Reshaping an antibody against a DUF465 protein

The target is a DUF465 domain-containing protein from an Acidobacteriota bacterium: MAVDTESIEALFPKNGELRELSVEHHKLDERLEELTKRHFLSKPEQVEQTNLKKLKLKIKDRIESIVREHRSDTVASGE

The starting antibody Fv, numbered sequentially along each chain, is: VH: EVQLVESGGGLVQPGGSLRLSCAASGFTVSLYAMHWVRQAPGKGLEWVGALGIDGDEYYNSNLKSRFTISRDTSKNTVYLQMNSLRAEDTAVYYCARALSIMQPLVFGYWGQGTLVTVSS VL: DIQMTQSPSSLSASVGDRVTITCRASESIIYGLSWYQQKPGKAPKLLIYNTKYLQSGVPSRFSGSGSGTDFTLTISSLQPEDFATYYCKQESEDSSTFGQGTKVEIK

This is the structural model for those sequences.
Amino acid sequence: MAVDTESIEALFPKNGELRELSVEHHKLDERLEELTKRHFLSKPEQVEQTNLKKLKLKIKDRIESIVREHRSDTVASGE
Amino acid sequence: EVQLVESGGGLVQPGGSLRLSCAASGFTVSLYAMHWVRQAPGKGLEWVGALGIDGDEYYNSNLKSRFTISRDTSKNTVYLQMNSLRAEDTAVYYCARALSIMQPLVFGYWGQGTLVTVSS
Amino acid sequence: DIQMTQSPSSLSASVGDRVTITCRASESIIYGLSWYQQKPGKAPKLLIYNTKYLQSGVPSRFSGSGSGTDFTLTISSLQPEDFATYYCKQESEDSSTFGQGTKVEIK
């Protein structure tokens, strides 16, 4: 990710979607970590792991889009 | 703030068609499971169908051939296309969002609904 | 298909009463159960998810429990704003089935 955590958190007061997505990203990370620690995954757990990895990427992309939009708005307003 | 606003309801004759819209704000519709739920006058809640995050469509088996759920991500809007309407389809139709991305079957946020009346 | 049967269909109660609503599934529920509150002319509101977890902003007088086929919603001390219809719903991937509802009325 090209944007650091501090830059993202600075935008939380201004953007509720960004705040929610950051929470969701953390929850996905926790679940993925749990699955990665397992010795063996059942077929449903393998499907879950794959889906969560895809979701994490989609969330990351949306977060980056929001941050990029904020930077564009700041430049346009003269600061 | 998560908001869902349904529209497109109204009076339609049996056999007709109607498309309902669910305009979403405060979140990205393609990141959450989205549901339609209906309630006939004086009756309970009935799940109509869902659009999952992968674009997979799920329907109440009694309605599958007549109803289609879709979305337009550029408008952040979910649709319910209803065809071959019958009197028993008269109901308030609610749009609902999953509570969280990983809890797609818990309906955390609801719109206020739009009334569809199917009458001669 | 899993059928959800609520009991009672309706009940009358006074403010301060302990109210218990049951929801029985026709087959064992693996994924959990959610509870919704609906007032006349309003959209449903989520109360409880995954059988026992309170949604944000829901008063602690609400609680959920159960497993397998038998589930309960309990209101420990009924308040005036709790007169409503309550629905359970199973959290199955294959279907989203609601119970028929339980109407809680002022005595």

All structures and binding effects here are model predictions, and experiments might show something different.

What does heavy F27Y/L31T/Y32E do to the first heavy-chain loop, CDR-H1? Heavy F27 grazes target E17 and E20, heavy L31 rests against target L21, K58 and R62, and heavy Y32 hydrogen-bonds to target E20. The modelled interface deteriorates, and the starting design remains the parent sequence. The variant has no reliable pose, but a shorter side chain at 31 and a new negative charge beside target E20 are plausible liabilities.

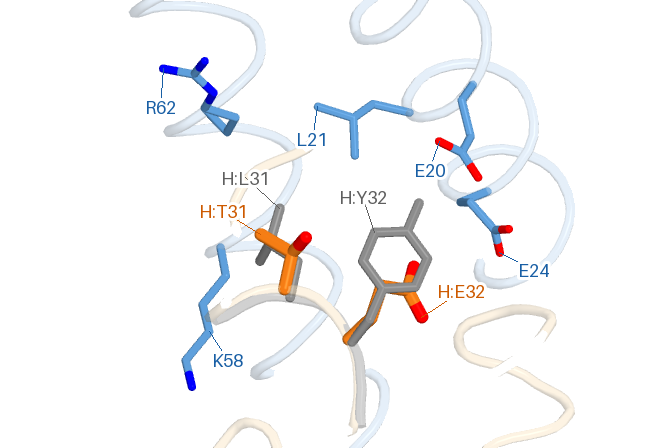
Heavy L31T/Y32E is laid onto the earlier pose near target E20, L21, K58 and R62, with old side chains gray, new ones orange and target residues blue. Only one of the repeated predictions is pictured each time, with dashes for its possible hydrogen bonds; the text follows the consensus of the predictions, so the two can differ.

How does heavy Y32F fare, removing the hydroxyl that bonds to target E20? It is predicted to boost binding and joins the parent sequence. The ring now packs against target E20. A hydroxyl must give up water to enter an interface, and this hydrogen bond may not repay that cost.

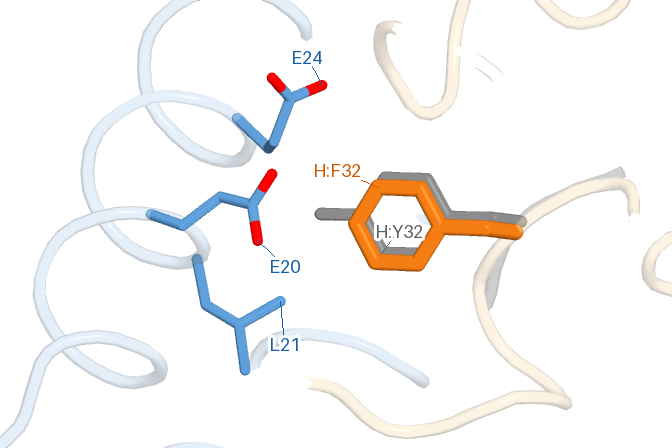
Heavy Y32F is shown with target E20, L21 and E24.

What happens with heavy F32Y/M102W/Y109R? Heavy F32 lies against target E20. In CDR-H3, heavy M102 contacts target K27, L28, R31 and L52, while heavy Y109 skims target E20. The modelled interface deteriorates sharply, and the variant is dropped. No dependable pose emerges. The starting design accommodates tyrosine at 32, so the bulky tryptophan or the new arginine may add to the damage.

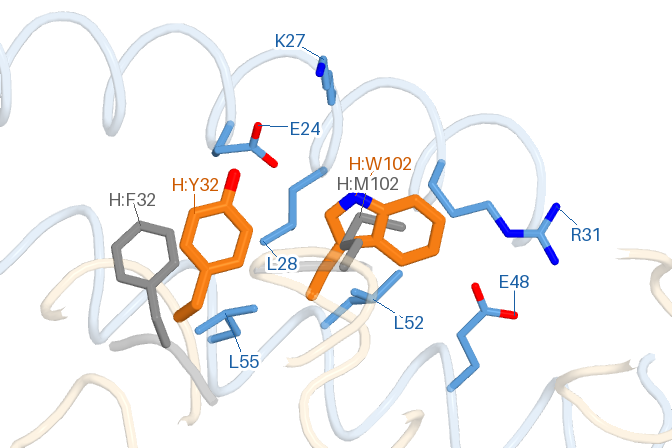
Heavy M102W and F32Y are shown with target residues including E24, K27, L28, R31 and L52.

What comes of heavy D54L/I101V/M102L? Heavy D54, in CDR-H2, forms a salt bridge with target K58. Heavy I101 packs against target E24, L55 and I59 and bonds to E24 through its backbone, beside heavy M102 on the patch around target L28. The modelled interface improves, and all three changes are carried forward.

Heavy L54 gives up the salt bridge and rests on target N51. Heavy V101 keeps the backbone bond and trades target I59 for L28, while heavy L102 lets go of target R31. Nearby, heavy F32 reaches target L21 and E24, and the heavy I53 backbone bonds to target K58. Compact nonpolar side chains may seat the loops better against the helices, though no single change can take the credit.

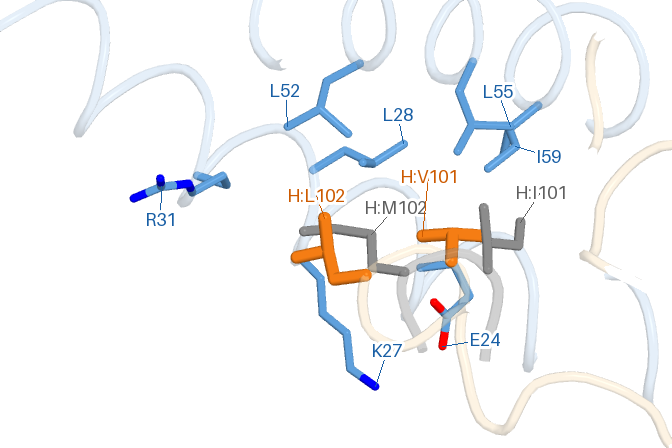
Heavy M102L and I101V are shown with target E24, K27, L28, R31, L52, L55 and I59.

Where does heavy G26A/F32M/S100R lead? Heavy G26 brushes target E17 and E20, heavy F32 covers target E20, L21 and E24, and heavy S100 lightly touches target E24 and K27. Predicted binding is about the same, so the parent sequence stays. Heavy M32 holds only target E20, and heavy R100 packs against target K27 despite their like charges. Heavy L54 gains target L55, while heavy I53, V101 and L102 each give up some contact. The gains and losses may cancel.

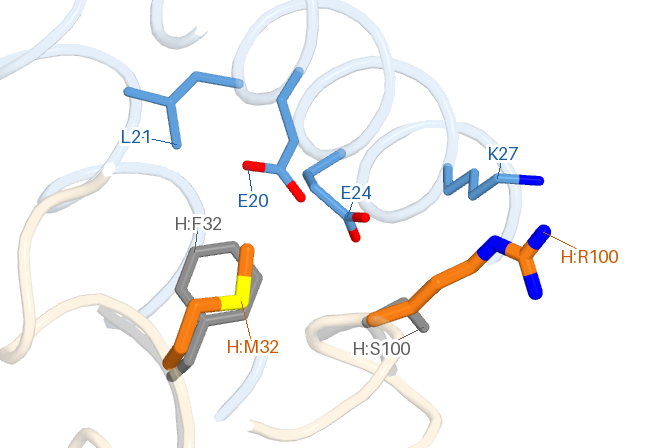
Heavy F32M and S100R are shown with target E20, L21, E24 and K27.

Does heavy Q103L matter, at a CDR-H3 position with no lasting target contact? The modelled interface is essentially unchanged, and the change is not kept. Leucine makes no steady contact either, so its nonpolar surface probably has nothing on the target to cover.

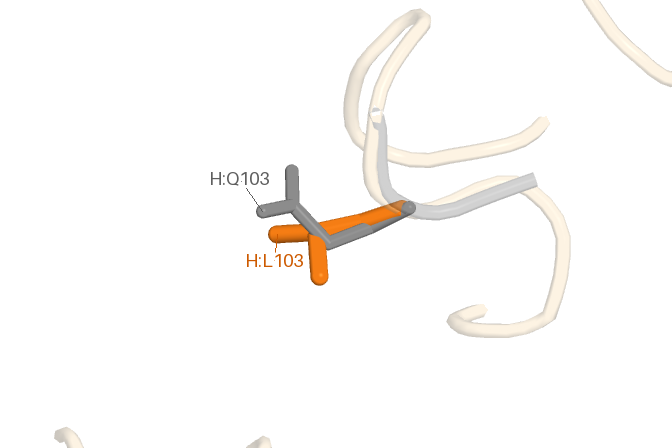
Heavy Q103L is shown, with no target residue close enough to draw.

What about heavy L31F/L54K/S100D? Heavy L31 sits against target L21, K58 and R62, heavy L54 against target N51, and heavy S100 at the edge of target E24 and K27. The combination is predicted to diminish binding greatly and is discarded. Without a credible pose, the reasons are guesses: the ring may crowd position 31, the lysine may be repelled by target K54 and K58, and the aspartate by target E24.

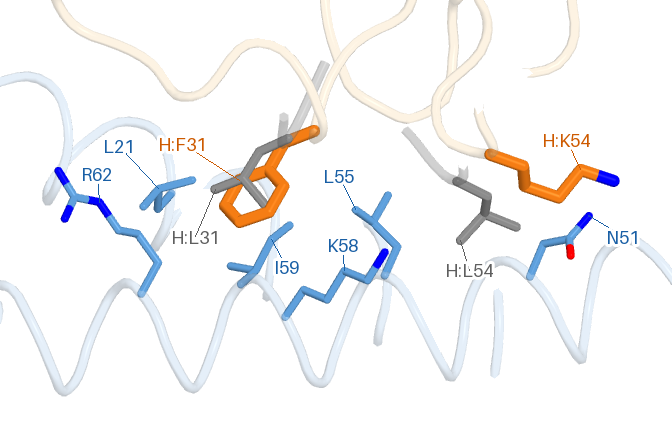
Heavy L31F and L54K are shown with target L21, N51, L55, K58, I59 and R62.

How do the conservative changes heavy F32L/R97K/V101I play out? Heavy F32 contacts target E20, L21 and E24, heavy R97 in CDR-H3 makes a salt bridge with target E20, and heavy V101 meets target E24, L28 and L55. The modelled interface deteriorates severely, leaving the parent sequence in place. The variant finds no convincing pose. Isoleucine fits at 101 in the starting design, which points toward the other changes. Lysine keeps the charge but may not reproduce arginine's reach and bonding geometry.

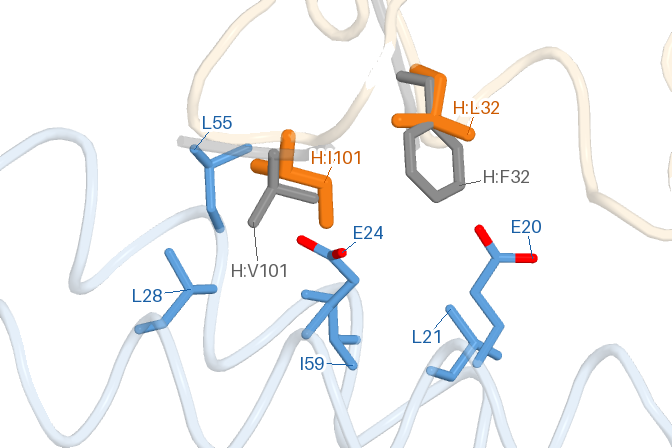
Heavy V101I and F32L are shown with target E20, L21, E24, L28, L55 and I59.

What is the effect of heavy G52Q/S100G/F107L? Heavy G52 in CDR-H2 and heavy F107 in CDR-H3 have no steady target contact, and heavy S100 only grazes target E24 and K27. This trial is predicted to boost binding, and its changes enter the parent sequence. The new residues still make little or no contact. Heavy V101 gains target I59, while heavy F32 loses target E24 and heavy I53 loses its backbone bond to target K58. These contacts do not explain the result, which may come from altered loop shape.

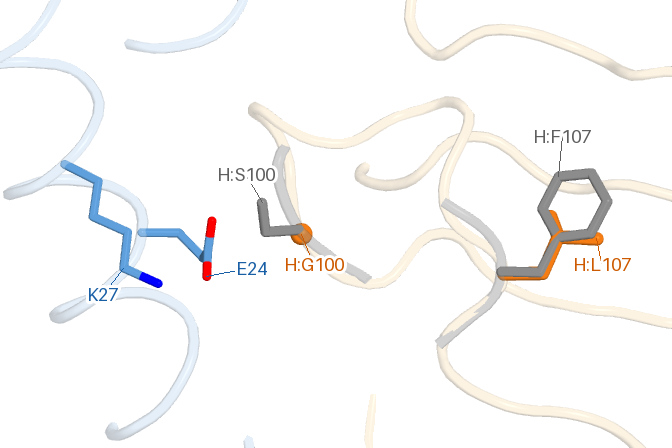
Heavy S100G and F107L are shown with target E24 and K27.

How does the interface respond to heavy G26R/L31D/R97I? Heavy G26 skims target E17, heavy L31 packs against target L21, K58 and R62, and heavy R97 pairs with target E20. In the model it deteriorates badly, and nothing is kept. No trustworthy pose remains. Isoleucine cannot form the salt bridge, and aspartate is probably a poor partner for target L21, even with positive charges nearby.

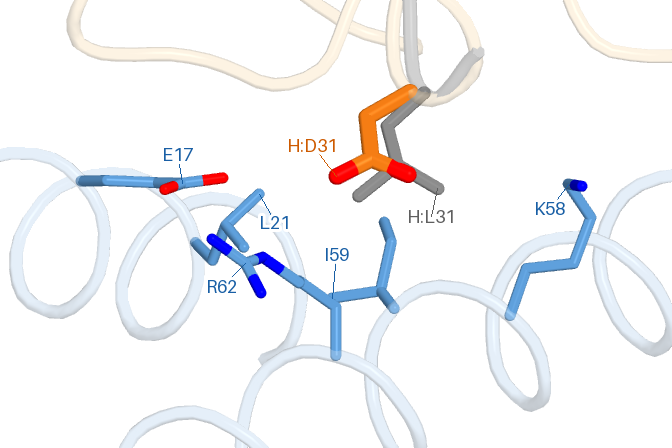
Heavy L31D is laid onto the earlier pose with target E17, L21, K58, I59 and R62.

What follows from heavy R97F/L99F/V101I in CDR-H3? Heavy R97 supplies the salt bridge to target E20, heavy L99 brushes that same glutamate, and heavy V101 lies against target E24, L28 and I59. These changes are predicted to diminish binding sharply and are set aside. The pose is too uncertain to read, but the rings may crowd the loop while leaving target E20 without its positive partner.

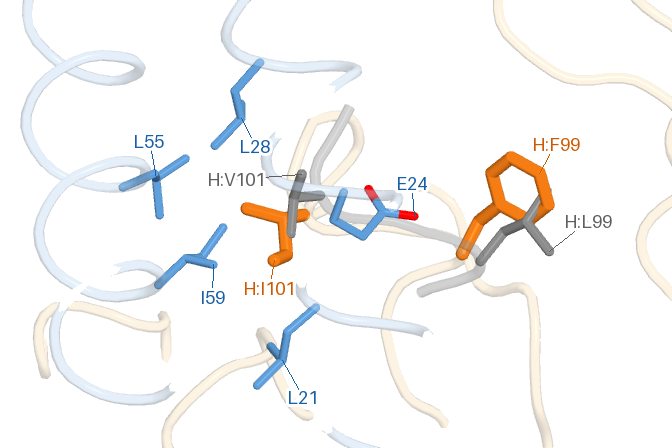
Heavy V101I and L99F are shown with target L21, E24, L28, L55 and I59.

What does heavy T28V/F32K/L102V bring? Heavy T28, in CDR-H1, hydrogen-bonds to target E17 and R62, with a backbone bond to E17 as well. Heavy F32 rests on target E20 and L21, and heavy L102 on target K27, L28 and L52. The modelled interface deteriorates markedly, so the parent sequence stands.

Heavy V28, which lacks threonine's hydroxyl, merely packs against target R62. Heavy K32 only grazes target E24, heavy V102 shifts to target R31, and heavy L31 loses target L21. A new hydrogen bond from light Y31 to target E48 apparently cannot offset the loosening of both heavy loops.

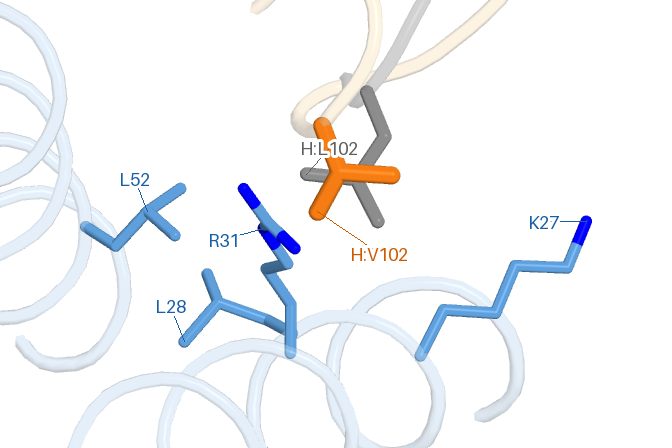
Heavy L102V is shown with target K27, L28, R31 and L52.

What does heavy F32Y do on its own, where the ring now lies against target E20 and L21? It is predicted to diminish binding, and phenylalanine stays. Tyrosine restores the hydrogen bond to target E20 and still packs against target L21. This mirrors the earlier Y32F trial and supports the idea that the hydroxyl costs more than its bond returns.

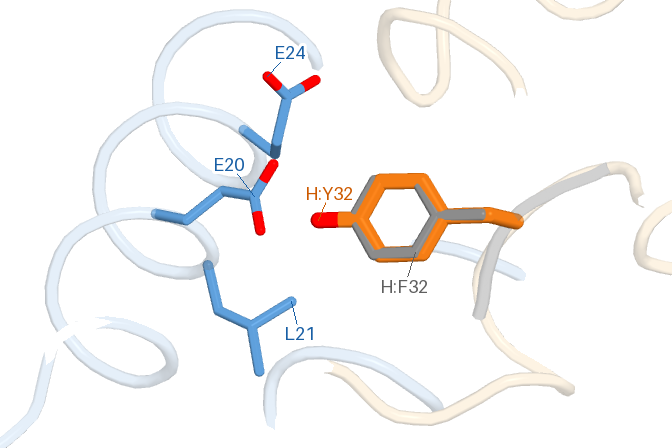
Heavy F32Y is shown with target E20, L21 and E24.

How does heavy F27N/V101Y/L102Y turn out? Heavy F27 lightly touches target E17 and E20, while heavy V101 and L102 cover the surface around target L28, including L52 and I59. The modelled interface deteriorates steeply, and the variant is left behind. With no reliable pose the cause is uncertain. The tyrosines may be too large for this patch, and losing heavy F27 may remove support from CDR-H1.

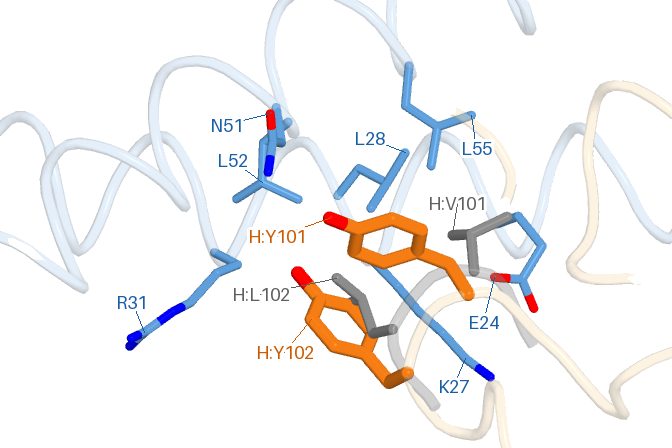
Heavy V101Y and L102Y are shown with target residues including E24, K27, L28, L52 and L55.

And heavy T28D/V101H/L102V? Heavy T28 bonds to target E17 and R62, heavy V101 contacts target E24, L28 and I59, and heavy L102 meets target K27, L28 and L52. Together the changes are predicted to diminish binding greatly, and none is adopted. Heavy D28 loses the hydrogen bonds and puts a negative charge near target E17. Heavy H101 keeps the backbone bond to target E24 but loses L28, heavy V102 trades target K27 for R31, and light Y31 engages target E48. The lost bonds and repulsion at 28 plausibly contribute, though their effect is not isolated.

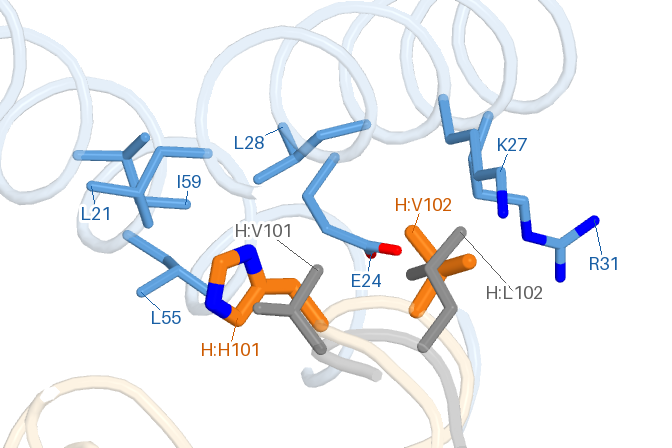
Heavy V101H and L102V are shown with target residues including E24, K27, L28, R31 and I59.

The best design carries heavy Y32F/G52Q/D54L/S100G/I101V/M102L/F107L. It is predicted to bind far better than the starting antibody, with moderate confidence in the modelled interface, and its sequence is: VH: EVQLVESGGGLVQPGGSLRLSCAASGFTVSLFAMHWVRQAPGKGLEWVGALQILGDEYYNSNLKSRFTISRDTSKNTVYLQMNSLRAEDTAVYYCARALGVLQPLVLGYWGQGTLVTVSS VL: DIQMTQSPSSLSASVGDRVTITCRASESIIYGLSWYQQKPGKAPKLLIYNTKYLQSGVPSRFSGSGSGTDFTLTISSLQPEDFATYYCKQESEDSSTFGQGTKVEIK

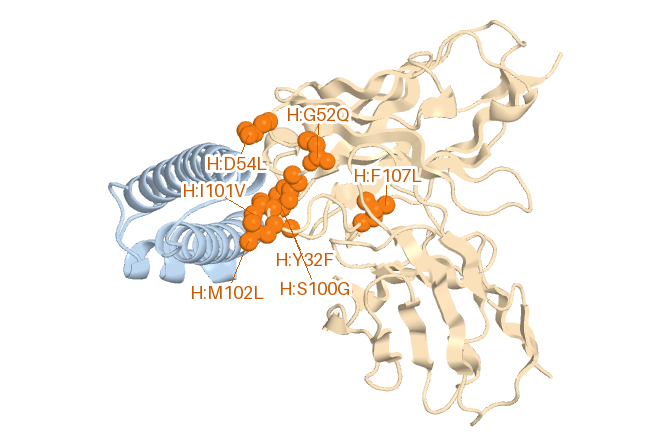
The final complex is shown with the target pale blue, the binder pale orange and side chains that differ from the start as orange spheres.

On this helical surface, the predictions favor nonpolar packing framed by polar anchors, all from the heavy chain. Heavy L31 and F32 cover target L21, and the preference for phenylalanine over tyrosine at 32 is the best isolated finding. Heavy I53 and L54 lie along target N51, K54, L55 and K58. Modest aliphatic side chains suit heavy 101 and 102, against target L28, L52 and I59, with the backbone of 101 bonding to target E24. The anchors are the heavy T28 hydroxyl, by target E17 and R62, and the positive charge of heavy R97, paired with target E20.

The predictions argue against replacing heavy T28, L31 or R97, putting large aromatics at heavy 101 or 102, and placing charge at heavy 32 or acids near the target's glutamates. Each of these warnings comes from changes made in combination, so the blame on any one residue remains tentative.